The target is a flavodoxin from a Lachnospiraceae bacterium, one of a family of small, flavin-containing electron carriers.

Target sequence: MSKVAIIYYSQTGNTKAMAEGIAEGVRANGGEATLYIPQEVKPYMVRDCSAIALGCPAMRFEQLDDDIFEPAYEAIKPEFPGKKIALFGSYGWGGGEWMRTWEDEIQKEGIQLAAESVICCETPNSEVMEECRQLGRKLS

The binder is a 116-residue nanobody (VHH), starting from: QVQLVESGGGLVQPRGSLRLSCAASGFTGVFKLMSWYRQAPGKEREMVSTILRSESGTNYSDSVKGRFTISRDNAKNTVYLHMNSLKPEDTAVYYCNAYSTGLDPWGQGTQVTVSS

Predicted structure:
């Protein structure tokens, strides 16, 4: 049984909804999904996971959240080798640039993404939620 | 190799309309996101509009909201920008961008000039 950690930061609930869709896809495919907020996750909690999905919405100036999300992300990054890694998030301002930057940086650090990242504009519609479930299936 | 080619730019009178097109070649999938950006002389490139693969997920900058409409044809890997009620402030080079993980190509741009 695949163990999948889904770590997400969400201000308006949009990225949280995406995380829940990923969890549905993992569980529908027979995997075990655990959702974490960044304040509660520690490296040991994800060490036995085979996959980690990371979600952060686009923040001011098309950046990741540097207050809550980034510290947790940096702390768990040493656990990434050997695991399937995928990214997700929503944007409401700008052109989705934050995800392009995030993908580029993670790949420069030697991490191959296991699946196409899922993004949406504001509230995920039924089509985006299905993309989230499919991402969950790929991770499980 | 992926290439984006914009077309449809030109000179137009204020309150006029124009339709931009951007066709992608060298990619067999459906881009996650297609977008229009613009750059006026002496200004930074700015986002104009984005459209998700689903075609219903659209976003617009405040300066064009209600006047411009983005659409896409996934079968043709083509994105469109329908520009109505054009203003001199819309004068810029308009750039097409397409995005999927690992791919972020840009077009060469097409000039739109709204006469004063």
């Amino acid at each position: 049984m695949s163990k999948v950690a889904i770590i997400y930061y969400s201000q308006t609930g949009n990225t949280k909804a995406m995380a829940e869709g990923i969890a549905e896809g993992v569980r529908a495919n027979g995997g075990e999904a655990t959702l974490y907020i960044p304040q509660e996750v520690k490296p040991y909690m994800v060490r036995d996971c085979s996959a980690i999905a990371l979600g952060c919405p686009a923040m001011r100036f098309e950046q990741l959240d540097d207050d809550i999300f980034e510290p947790a992300y940096e702390a768990i990054k040493p656990e990434f080798p050997g695991k399937k890694i995928a990214l997700f998030g929503s944007y409401g301002w700008g052109g989705g640039e934050w995800m392009r930057t995030w993908e580029d940086e993670i790949q420069k650090e030697g991490i191959q993404l296991a699946a196409e990242s899922v993004i949406c504009c504001e509230t995920p519609n039924s089509e985006v939620m299905e993309e989230c479930r499919q991402l969950g299936r790929k991770l499980s | 190799q992926v290439q984006l080619v914009e077309s449809g730019g030109g000179l137009v009178q204020p309150r006029g309309s124009l339709r931009l097109s951007c066709a992608a070649s060298g990619f067999t999938g459906v881009f996650k996101l297609m977008s229009w950006y613009r750059q006026a002389p002496g200004k930074e490139r700015e986002m104009v509009s984005t459209i998700l693969r689903s075609e219903s997920g659209t976003n617009y900058s405040d300066s064009v909201k209600g006047r411009f409409t983005i659409s896409r044809d996934n079968a043709k890997n083509t994105v469109y920008l329908h520009m109505n009620s054009l203003k001199p402030e819309d004068t810029a080079v308009y750039y097409c961008n397409a995005y999927s993980t690992g791919l972020d190509p840009w077009g060469q741009g097409t000039q739109v000039t709204v006469s004063s």

The site on the target includes a glycine-rich loop from Gly92 to Gly96, strand residues Tyr91 and Ile119 to Cys121, and charged side chains such as Arg100, Glu103, Glu116 and Glu127. The binder meets it with all three CDR loops and part of its framework. Numbering is sequential along each chain and follows no antibody scheme. Below, target residues are always labelled as such, and all others are the binder's.

All structures and binding changes here are computed, and none is confirmed by measurement. Each candidate is made from the working design, the best so far, and compared with it.

## Candidate 1: S100V

With S100V in place, the binder is predicted to bind worse. Ser100 in CDR3 hydrogen-bonds to target Glu116, while the valine variant has no reliable pose. Valine offers a carboxylate only a branched hydrocarbon, so the missing hydroxyl, the added bulk or both may be responsible. Ser100 stays.

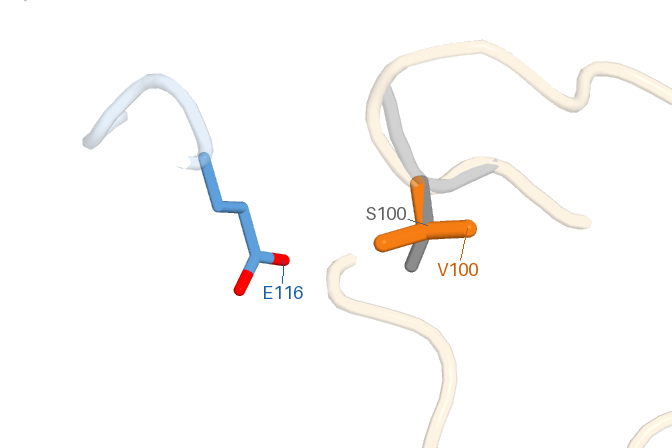
S100V beside target Glu116, with the old side chain in gray, the new one in orange and the target in blue. In every panel, a dashed line is a polar contact in that particular model; the text follows the consensus of the predictions, so the two can differ.

## Candidate 2: L52V

The expectation is that L52V weakens binding. Leu52 in CDR2 rests against target Ile119 and Cys120, whereas valine contacts target Tyr91. Ser54 also loses its hydrogen bond to target Glu127, and Tyr99 its packing against target Glu103 and Ile119. The shorter side chain seems unable to fill the same space without shifting the interface. Leu52 is kept.

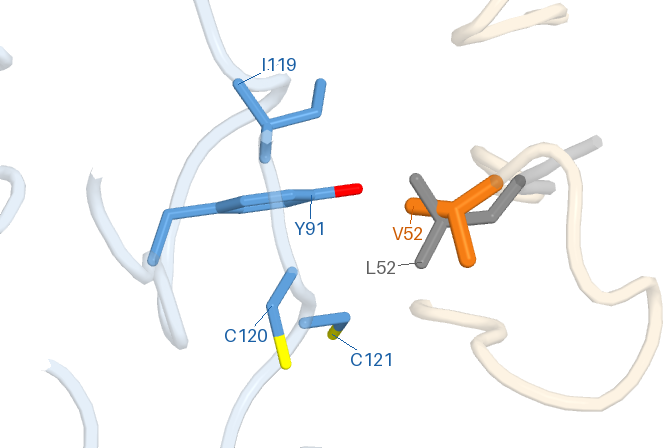
L52V with target Tyr91, Ile119, Cys120 and Cys121.

## Candidate 3: Y99Q

The binder bearing Y99Q is modelled to stick far worse than the working design. Tyr99 in CDR3 lies against target Arg100, Glu103 and Ile119 and hydrogen-bonds to that glutamate. The variant cannot be placed with confidence. Glutamine can still form hydrogen bonds, which suggests that the broad aromatic surface is the important loss. Tyr99 remains.

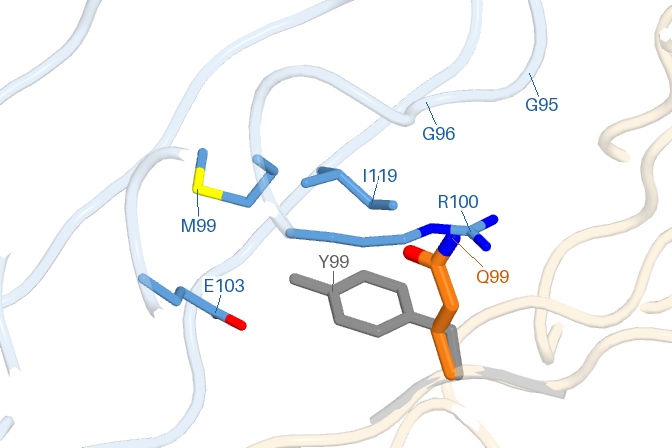
Y99Q laid onto the earlier design's pose, near target Met99, Arg100, Glu103 and Ile119.

## Candidate 4: N97Y

With N97Y, predicted binding is worse. Asn97 in CDR3 hydrogen-bonds to target Arg100, and so does the tyrosine, so the contacts do not explain the decline. The working design keeps Asn97.

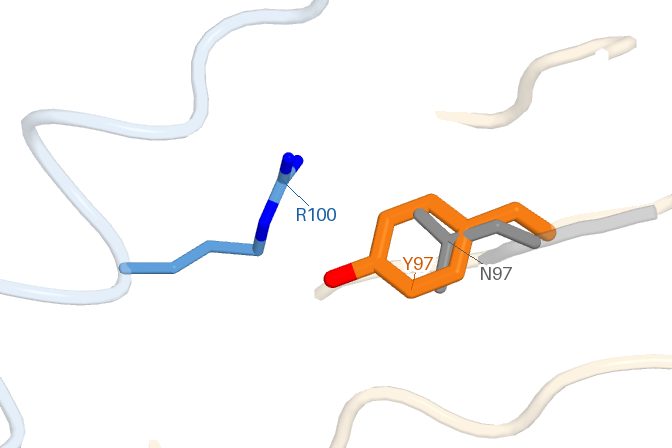
N97Y beside target Arg100.

## Candidate 5: T101G

T101G is expected to leave binding about unchanged. Thr101 in CDR3 hydrogen-bonds to target Glu103 and the backbone of target Ser117, and packs against target Glu103 and Glu116. Glycine instead uses its own backbone to hydrogen-bond to target Glu116. Either that bond compensates, or the threonine contributes less than its contacts suggest. With nothing gained, Thr101 stays.

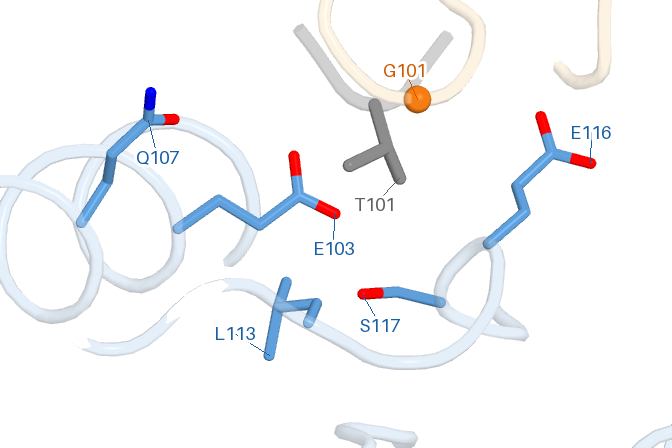
T101G with target Glu103, Glu116 and Ser117.

## Candidate 6: S100H

The binder carrying S100H is predicted to hold the target far less well than the working design. The serine that hydrogen-bonds to target Glu116 is replaced, and no dependable pose emerges. Histidine can donate a hydrogen bond, so polarity alone appears insufficient. Taken with S100V, this points to a position suited to a small polar side chain. Ser100 is retained.

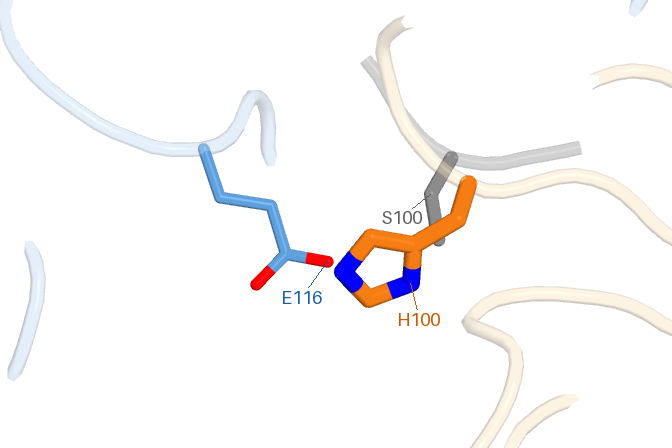
S100H beside target Glu116.

## Candidate 7: S54G

With S54G in place, computed binding is about the same. Ser54 in CDR2 touches and hydrogen-bonds to target Glu127, which glycine only grazes. That bond seems worth little, perhaps because water can satisfy the glutamate equally well. The substitution is not carried forward.

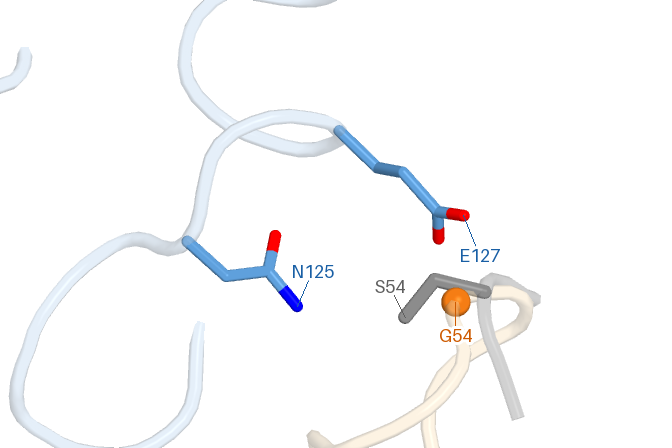
S54G with target Asn125 and Glu127.

## Candidate 8: G102R

The prediction is that G102R weakens binding greatly. Gly102 in CDR3 only brushes target Glu103, and the arginine variant has no trustworthy pose. A positive charge might seem to suit a nearby glutamate, but the loop may need glycine's small size or its unusual backbone freedom. Gly102 stays.

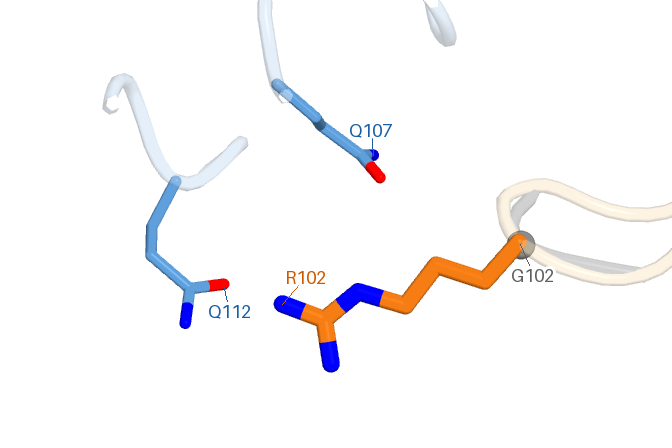
G102R laid onto the earlier design's pose, with target Gln107 and Gln112.

## Candidate 9: T101N

The binder bearing T101N is modelled to stick about as well as the working design. Asparagine still packs against target Glu116 but lacks threonine's hydrogen bonds. Leu33 and Tyr99 lose their packing against target Ile119, and Ser54 its bond to target Glu127. The contacts do not show why these losses cost so little, though the result agrees with T101G that threonine's bonds are dispensable. Thr101 remains.

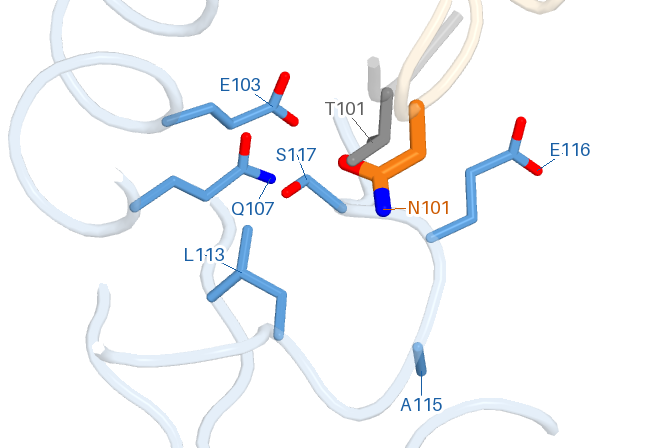
T101N with target Glu103, Glu116 and Ser117.

## Candidate 10: T101R

With T101R, the binder is expected to bind far worse. Threonine sits between target Glu103 and Glu116, and the arginine variant gives no convincing pose despite those acidic neighbours. Since glycine and asparagine are tolerated, excess length is a plausible cause. The working design is unchanged.

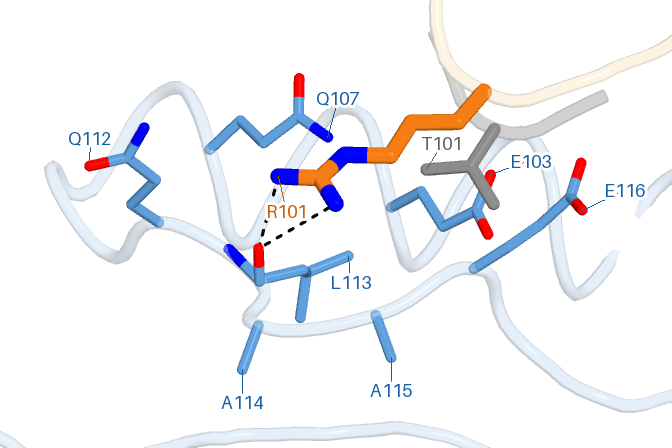
T101R with target Glu103, Gln107, Leu113 and Glu116.

## Candidate 11: S54D

S54D is predicted to strengthen binding. Aspartate stays against target Glu127 but trades serine's hydrogen bond to it for one to target Asn125. Elsewhere, Tyr99 loses its packing against target Ile119. The new bond may outweigh the cost of bringing a negative charge close to target Glu127, particularly as S54G suggests the old bond matters little. S54D enters the working design.

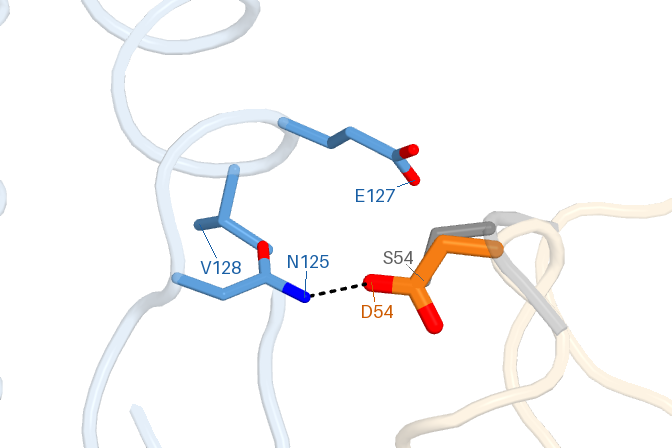
S54D with target Asn125, Glu127 and Val128.

## Candidate 12: T50V

The binder bearing T50V is computed to stick far worse than the working design, which now includes S54D. Thr50 in CDR2 hydrogen-bonds to target Tyr91 and sits against target Gly95, while the variant's placement is uncertain. Valine has nearly the same shape, with a methyl in place of the hydroxyl. Keeping that bulk without its hydrogen bond probably leaves a polar target group covered and unpaired. Valine is not adopted.

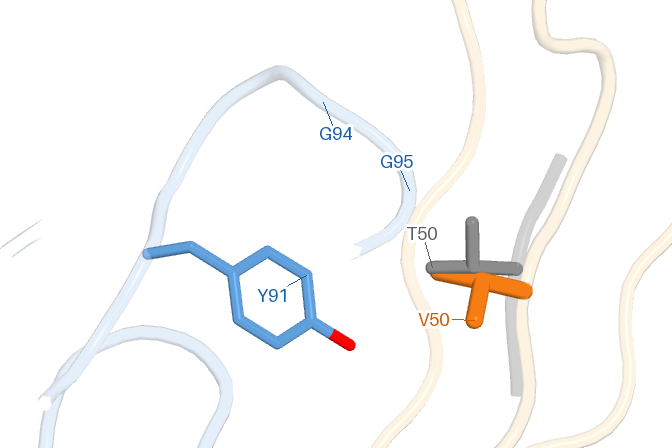
T50V with target Tyr91, Gly94 and Gly95.

## Candidate 13: L33M

With L33M in place, modelled binding is worse. In the working design, Leu33 in CDR1 makes only glancing contact with target Tyr91, Gly95, Arg100 and Ile119. Methionine packs more closely against target Tyr91 and Gly95, so contacts alone do not account for the result. One possibility is the cost of ordering a more flexible side chain. Leu33 stays.

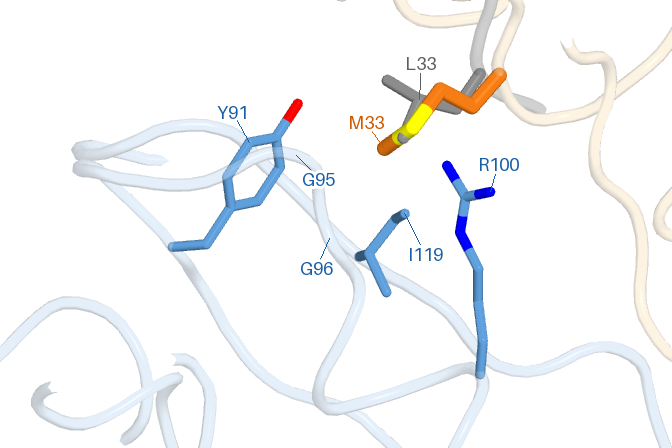
L33M with target Tyr91, Gly95, Arg100 and Ile119.

## Candidate 14: R53G

The expectation is that R53G weakens binding. Arg53 in CDR2 forms a salt bridge with target Glu116, whereas glycine makes no lasting contact. Lys32 also switches its salt bridge from target Glu103 to target Glu131. The arginine therefore seems to supply a useful charge pair and may help keep neighbouring pairs aligned. Arg53 is kept.

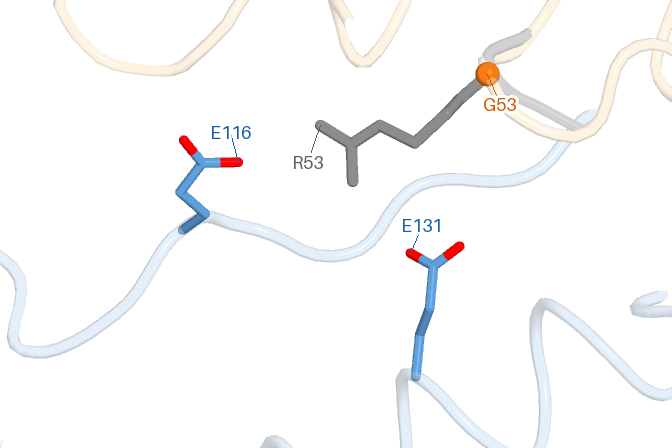
R53G with target Glu116 and Glu131.

## Candidate 15: T50G

The binder carrying T50G is predicted to stick far better than the working design. Glycine gives up threonine's contacts with target Tyr91 and Gly95 and forms no stable ones of its own. New packing appears around it: Leu33 against target Gly95, framework Met47 against target Trp93, and Leu52 against target Tyr91. Meanwhile Asp54 loses its bond to target Asn125, Asn59 its packing against target Cys121, and Asp104 its salt bridge with target Arg100.

Removing the side chain plausibly lets the target's loop settle against the surrounding binder residues. On this reading, threonine partly pays for its bulk with a hydrogen bond, valine has the bulk alone, and glycine clears the space. T50G joins S54D in the working design.

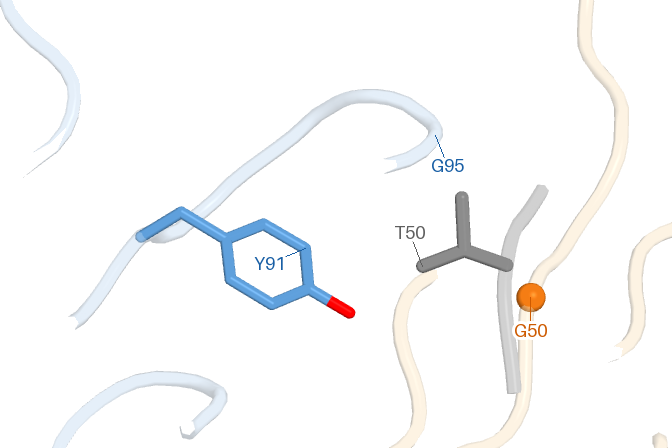
T50G with target Tyr91 and Gly95.

## Candidate 16: L33V

With L33V, the binder is expected to bind far worse. Both leucine and valine contact target Gly95, and the differences lie elsewhere. Asp54 regains its bond to target Asn125, but Asn97 and Ser100 lose their hydrogen bonds to target Arg100 and Glu116 respectively, and Tyr99 no longer packs against target Glu103. Leucine may brace CDR3, and the methionine result also suggests that its particular shape matters. Leu33 is retained.

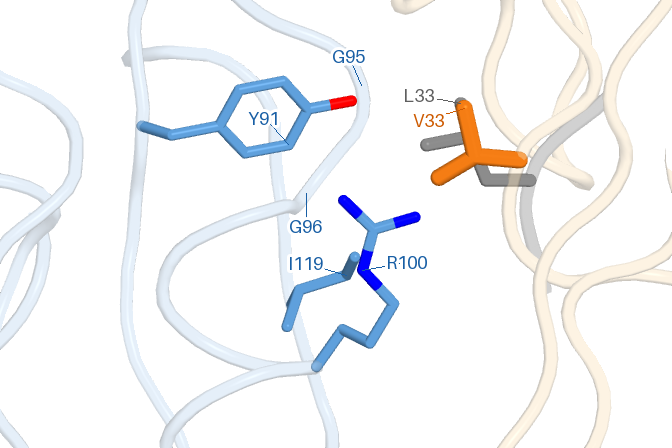
L33V with target Tyr91, Gly95, Arg100 and Ile119.

## Candidate 17: K32W

K32W is predicted to weaken binding sharply. Lys32 in CDR1 forms a salt bridge with target Glu103, lies along target Glu116 and Ile119, and hydrogen-bonds to the backbone of target Ser117. No reliable pose is found with tryptophan. A wide, neutral ring is probably a poor substitute for a slender chain with a positive tip in this acidic patch. Lys32 stays.

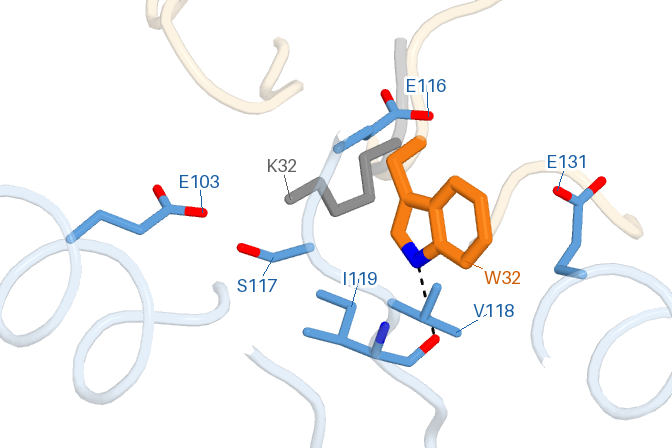
K32W with target Glu103, Glu116, Ser117 and Ile119.

## The final design and the site's preferences

The best design overall is S54D+T50G. It is predicted to bind far better than the starting nanobody, and its interface is modelled with confidence.

Final sequence: QVQLVESGGGLVQPRGSLRLSCAASGFTGVFKLMSWYRQAPGKEREMVSGILRDESGTNYSDSVKGRFTISRDNAKNTVYLHMNSLKPEDTAVYYCNAYSTGLDPWGQGTQVTVSS

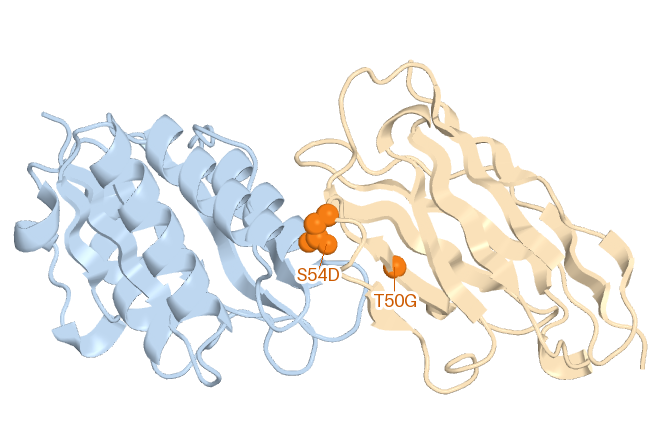
The whole final complex, with the target in pale blue, the binder in pale orange and the side chains that differ from the start as orange spheres.

Facing target Glu103 and Glu116, the predictions favor positive side chains at Lys32 and Arg53, an aromatic ring at Tyr99 and a small hydrogen-bond donor at Ser100. They prefer Asn97 to tyrosine opposite target Arg100, and leucine at binder positions 33 and 52 to the other hydrophobic residues tried.

At binder position 50 they favor glycine, which appears to make room for the target's loop: in the final model, Met47, Asn59 and Ser61 all lie against target Trp93. Aspartate is favored at binder position 54, although its bond to target Asn125 is absent from the final model and its benefit alongside Gly50 is not tested separately. Binder position 101 accepts threonine, glycine or asparagine.

The predictions disfavor valine at binder position 50, tryptophan at 32 and large side chains at 100 to 102, including arginine at 101 or 102. Even on this acidic surface, positive charge appears to help only where the side chain carrying it fits.